Researcher: What surface does the binder cover on this target, a DUF695 domain-containing protein? These are the sequences.

Target: MWPFKKNQSIDNLNPNTDKWSVLQGSADDGPMLIRINTSAQNWAQHPSLNIRVGFAVPLNQPNPGGLPDASENLVLNQLEDVISGYMSASGPAIHALSITTGTFKEFVFYMQNSDAIPGIHQTLQTEITSHDVQCMAEHDPEWDVYKSFTH

Starting minibinder, 91 residues: GVRLDKNPFELEFPDLNNLDEEGRRRLRRLAREFLEWLIERFDTKRAILAVVDALGLPKAFVRVLKEEIEEEFKGARDGDRDRDRDRDRDR

Predicted structure:
Amino acid sequence: MWPFKKNQSIDNLNPNTDKWSVLQGSADDGPMLIRINTSAQNWAQHPSLNIRVGFAVPLNQPNPGGLPDASENLVLNQLEDVISGYMSASGPAIHALSITTGTFKEFVFYMQNSDAIPGIHQTLQTEITSHDVQCMAEHDPEWDVYKSFTH
Amino acid sequence: GVRLDKNPFELEFPDLNNLDEEGRRRLRRLAREFLEWLIERFDTKRAILAVVDALGLPKAFVRVLKEEIEEEFKGARDGDRDRDRDRDRDR
């Protein structure tokens, strides 16, 4: 057993106190807009937040080289609220970042386990009729995806 | 690959549910600072508005920010932005 500093309980996660930053990036196919939870850095590599869950929403009206149009952004922002609501209801989870491009929007969370995720994904696919919602869950104890956006 | 700007912009809002005069002043200052950050990264009013719409920001902030955007691009058209904006300012 390793001697570690006492970690804060993930029951103390509170999204209402999270601080966010905007980060601009680019990829080969156009601009990338990232909203990153800077408060999540205090939780990075927490042993109880080692599962990364991503929900990716392909755009119905892609704009390669650009960003989503205004009417689609309105819907995507509503979908973010819906997805975040199901995640927070499933147990302790932290919304680490959102990525917006001209072809998709993706929401990335870290959580303790993914047992509820297949059911949440199926519910989202039934409830959300406007867009395809894709999902993956992977073990990421080092928070490699989050850390790739913090430097 | 992916390239990232090394200077993110921190969205540190005042208490939007109890927005007093100081809070409103801080919110407008934040909006002006964010607009400066956006102008350095995006070339047109249209691109800046698309970024704002994509971020899902609080409505109170979006309102103030859009006022600042309209003032910054007063009298300019996106296709003629640099030339028309300079001429309008000098008048």

Modeller: It covers a patch of strands and the neighbouring loops and helices. The binder's N-terminal loop pairs backbone to backbone with the target strand from W20 to S26. Its first helix rests on that strand, and its second reaches target L33, N73 and K105. Every structure, and every gain, loss or lack of change described here, is computed rather than measured.

Researcher: Call the best design so far the parent. Are V2P, R3E and P8L together favourable or unfavourable for predicted binding?

Modeller: Neither; the mutant looks neutral, so the parent stays. In the binder's N-terminal loop, P2 still lies against target M32, and E3 keeps the backbone hydrogen bond to S26, which needs no particular side chain. L8 touches target S21 as well as L23. Elsewhere, binder K6 gains target H151 while binder L4 loses L23.

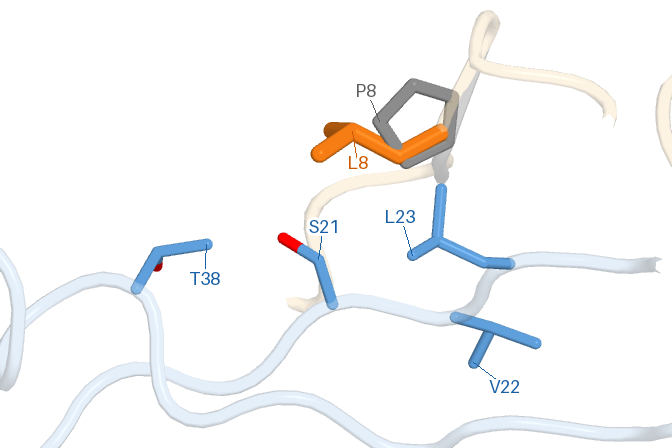
P8L beside target S21, V22 and L23, with the old side chain gray, the new one orange and target residues blue. Throughout, dashed lines are the polar contacts of just the one model drawn; the text counts only contacts that most of the models share.

Researcher: With V2I, P8A and A50N, is modelled binding tightened or loosened?

Modeller: Tightened, by the look of it, and this mutant becomes the parent. I2 and A8 keep the contacts with target M32 and L23, though binder L4 leaves L23. In the second helix, A50 only grazes target L67 and N73, whereas the N50 amide hydrogen-bonds to the backbone of P68. That bond may help, but its effect cannot be separated from the other replacements.

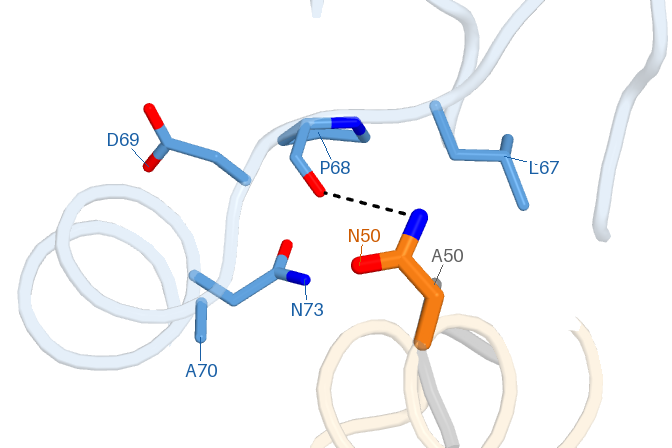
A50N near target L67, P68 and N73.

Researcher: After A8I, F9T and D53Q, is the binder expected to bind more or less avidly?

Modeller: Far less avidly, it seems. In the parent, A8 touches target L23, F9 pairs with the V22 backbone, and the D53 backbone bonds to N77. The mutant cannot be placed reliably on the target, so there are no new contacts to explain the loss.

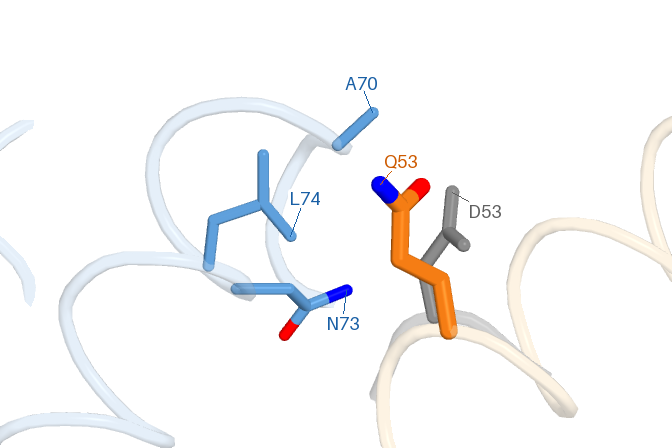
D53Q near target A70, N73 and L74.

Researcher: Is A54E an upgrade over the parent?

Modeller: No, it's a predicted downgrade. A54, in the second helix, bonds through its backbone to target K105. Glutamate keeps that, adds a salt bridge to K105 and a hydrogen bond to T100, and presses against L33, P68 and N73. Those gains don't explain the result; perhaps stripping water from the charge costs more than they repay.

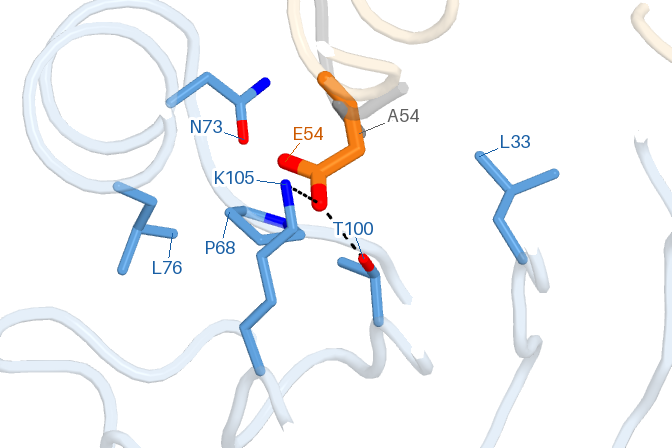
A54E among target L33, P68, T100 and K105.

Researcher: Does R41L make the binder stickier?

Modeller: No, less sticky in the prediction. R41, in the first helix, lies against target Q24, which the shorter leucine hardly reaches. A purely nonpolar side chain may also be a poorer neighbour for that amide.

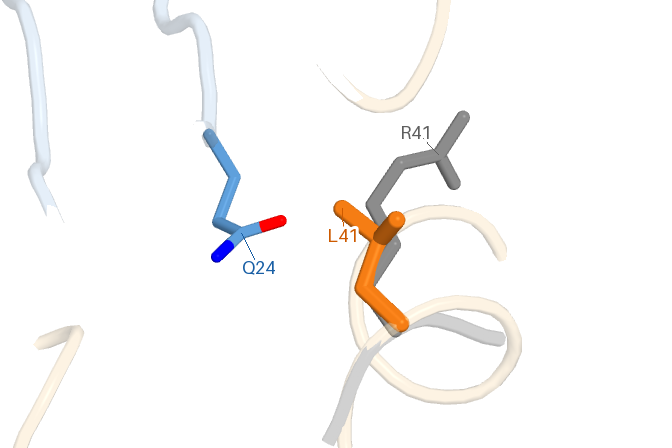
R41L beside target Q24.

Researcher: Are R3H, K6Y and F9A favourable or unfavourable?

Modeller: Neither; computed binding looks unchanged. H3 and A9 retain their backbone bonds to target S26 and V22, suggesting the F9 ring is dispensable. Where K6 touches target H151, tyrosine also meets F149 and T150 and bonds to the S148 backbone. The broader contact brings no net gain in this combination.

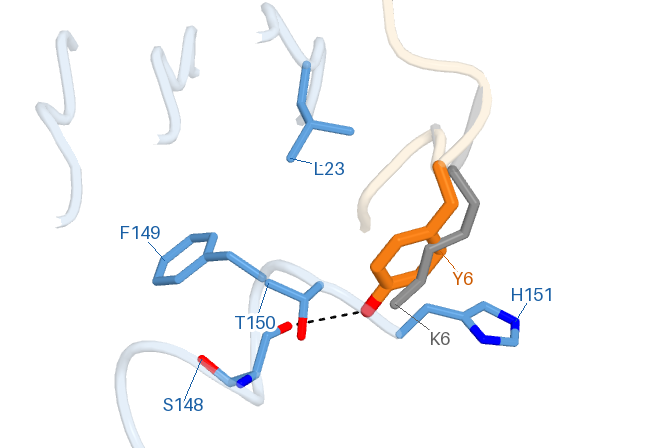
K6Y near target S148, F149, T150 and H151.

Researcher: With V51I, is binding tightened or loosened?

Modeller: Loosened, going by the prediction. Both side chains sit against target L33 from the second helix, so the contacts don't explain it. Possibly the extra carbon fits poorly.

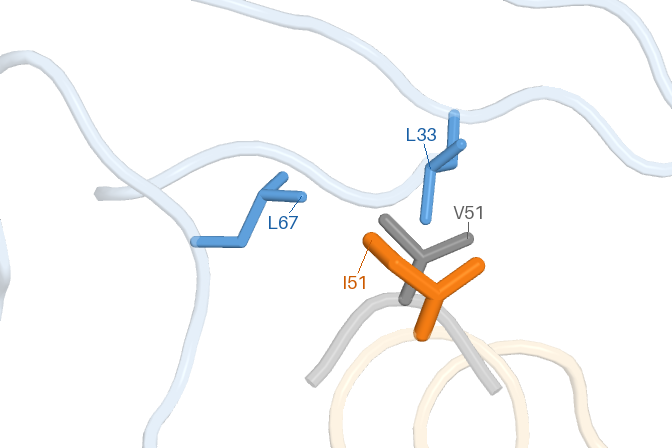
V51I beside target L33 and L67.

Researcher: After K6E, F9W and N50M, does it bind more or less avidly?

Modeller: Far less avidly, as modelled. The parent's K6 touches target H151, F9 pairs with V22, and N50 bonds to P68, but the mutant has no trustworthy bound arrangement. Methionine cannot supply asparagine's hydrogen bond, though any of these replacements could be responsible.

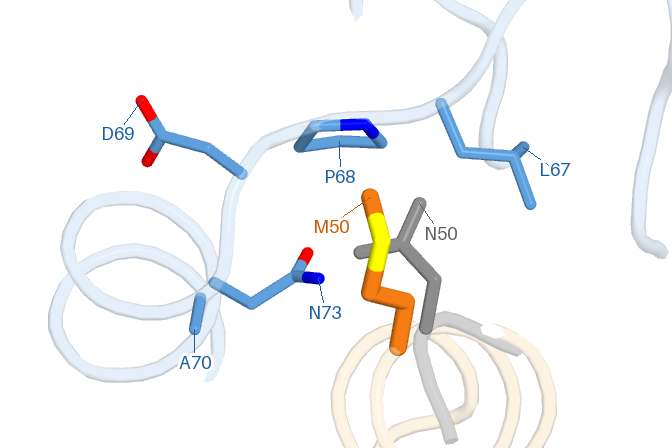
N50M near target L67, P68 and N73.

Researcher: Is V51M an upgrade over the parent?

Modeller: No, it's a large predicted downgrade. Methionine keeps valine's contact with target L33 and extends to L67, while binder E12 loses its salt bridge to target K19. The longer side chain may push the binder out of position.

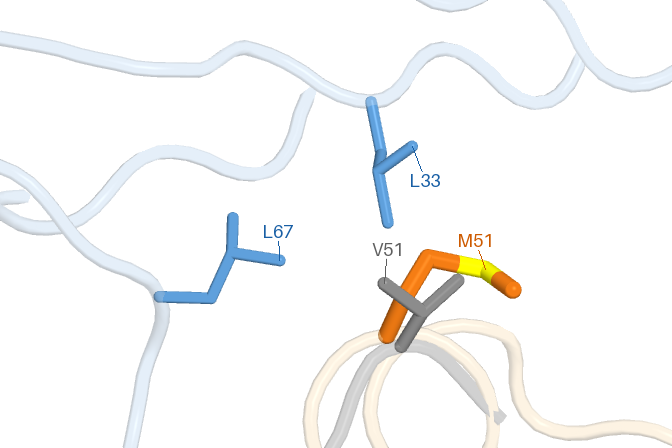
V51M beside target L33 and L67.

Researcher: Does L11M make the binder stickier?

Modeller: No, it is predicted to be about equally sticky. Like leucine, methionine at this loop position pairs with the target W20 backbone and covers V22, as suits another sizeable hydrophobic residue. Binder E10 gains a hydrogen bond to target S21, while binder E12 loses its K19 salt bridge and sits near the like-charged target D18.

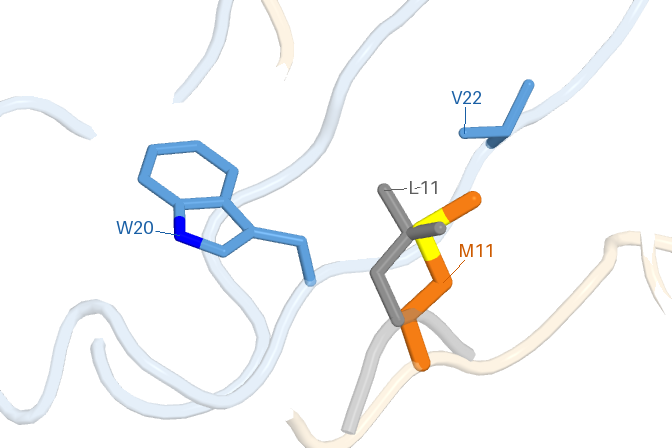
L11M beside target W20 and V22.

Researcher: Is F42N favourable or unfavourable?

Modeller: Favourable for predicted binding, and it is carried forward with V2I, P8A and A50N. In the loop after the first helix, F42 rests against target Q24, whereas asparagine hydrogen-bonds to it. Binder D5 and R41 stop packing against Q24, so a matching polar partner seems to serve this glutamine better than simple contact.

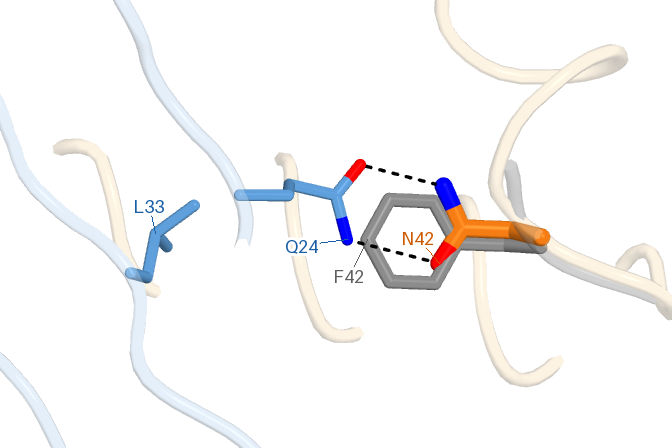
F42N beside target Q24 and L33.

Researcher: With K6Y, E10W and A54G, is binding tightened or loosened?

Modeller: Loosened, by the look of the prediction. Y6 trades this parent's hydrogen bond to the target H151 backbone for one to S148, and W10 settles on T38, which E10 only skims. G54 bonds to target T100 as well as K105, but binder L55 loses target R35. Glycine may destabilise the second helix, although no mutant isolates it.

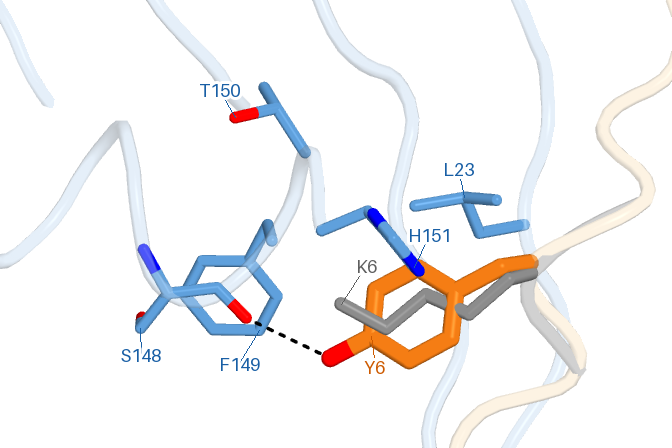
K6Y near target S148, T150 and H151.

Researcher: After E10K, does it bind more or less avidly?

Modeller: Apparently neither; modelled binding looks unchanged. Both side chains merely brush target W20 and S21, which may be why reversing the charge is tolerated. The salt bridge from binder E12 to target K19 disappears without evident cost.

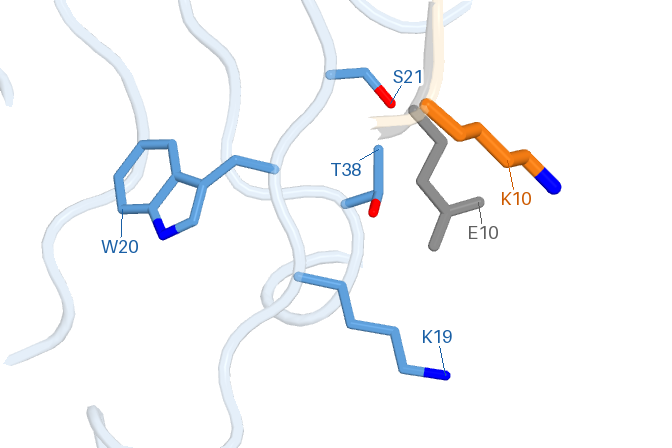
E10K near target K19, W20 and S21.

Researcher: Is K6F an upgrade over the parent?

Modeller: No, it's a sideways move in computed binding. Phenylalanine gives up lysine's hydrogen bond to the target H151 backbone, still touches that residue and adds F149. The aromatic contact may roughly offset the lost bond.

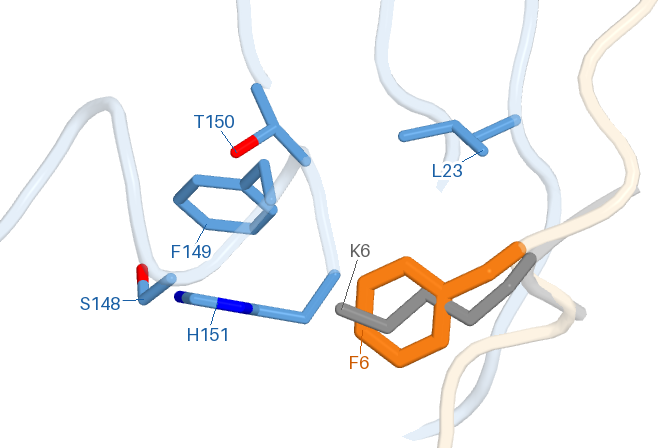
K6F beside target F149 and H151.

Researcher: Does L4I make the binder stickier?

Modeller: No, about equally sticky, as modelled. L4 lies against target F149, and isoleucine reaches L23 as well. This hydrophobic patch appears to accept either shape, and the parent keeps leucine.

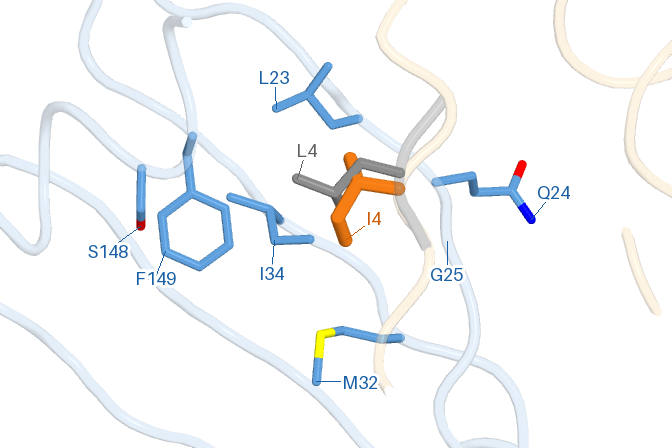
L4I beside target L23 and F149.

Researcher: Is V51L favourable or unfavourable?

Modeller: Unfavourable, the prediction says. Leucine keeps the contact with target L33 and adds Q24. Leucine generally suits helices better than valine, yet it loses here, as do isoleucine and methionine. All are larger than valine, which suggests limited room.

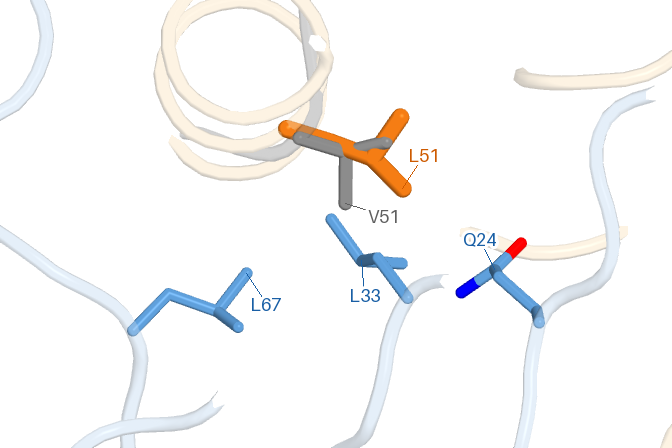
V51L among target Q24, L33 and L67.

Researcher: With G1Y, E10D and L11V, is binding tightened or loosened?

Modeller: Loosened, as computed. Y1 retains glycine's backbone bonds to target D28, and D10 gains a hydrogen bond to S21. V11 still pairs with target W20 but no longer covers V22, and binder E12 loses its salt bridge. Neutral mutants also lose that bridge, so the missing V22 contact is the likelier cause, though it is not tested alone.

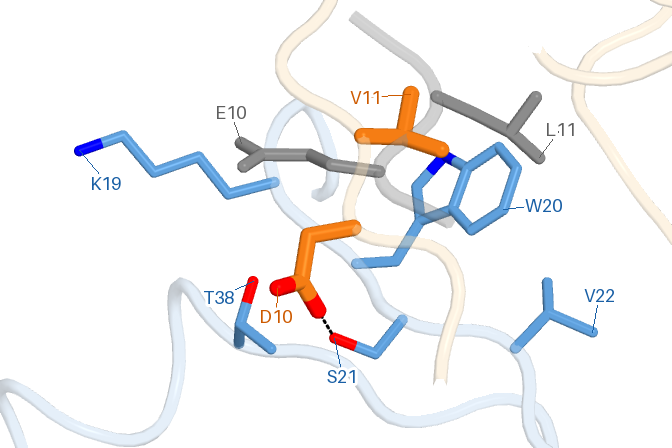
L11V and E10D near target W20, S21 and V22.

Researcher: Which design comes out best overall?

Modeller: The one carrying V2I, P8A, F42N and A50N. It is predicted to bind far better than the start, and its interface is modelled with confidence.

Final sequence: GIRLDKNAFELEFPDLNNLDEEGRRRLRRLAREFLEWLIERNDTKRAILNVVDALGLPKAFVRVLKEEIEEEFKGARDGDRDRDRDRDRDR

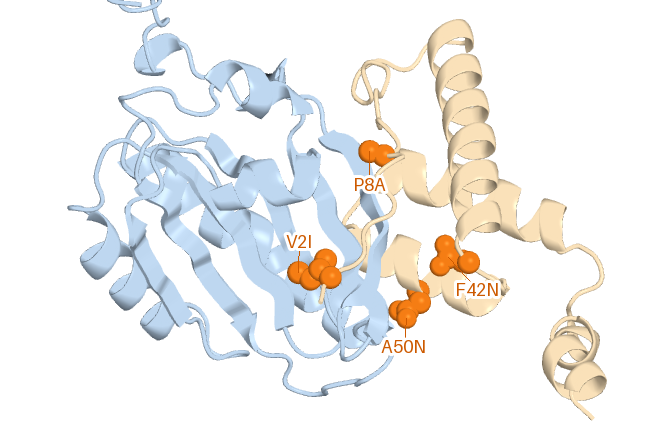
The whole final complex, with the target pale blue, the binder pale orange and the side chains from V2I, P8A, F42N and A50N as orange spheres.

Researcher: So what does this target want from a binder?

Modeller: The predictions favour an extended segment whose backbone, at binder positions 1, 3, 5, 9 and 11, pairs with target D28, S26, Q24, V22 and W20. Hydrophobic side chains flank that pairing: binder I2 on target M32, leucine or isoleucine at 4 on F149, A8 on L23, and leucine or methionine at 11 on V22. Binder F34, W37 and L55 also cover target V22, though no replacement tests them.

They also favour compact polar side chains where a hydrogen-bond partner is available: binder N42 for target Q24 and, less certainly, binder N50 for the target P68 backbone. The second helix does best with small residues, valine at 51 against target L33 and alanine at 54 beside K105.

They argue against enlarging binder position 51, or placing glutamate at 54 or leucine at 41. Shortening L11, glycine at 54 and replacing N50 or D53 are suspect, but only from combined replacements. Aromatics at 6 and a charge reversal at 10 bring no predicted gain, and extra contact alone is a poor guide to a better design.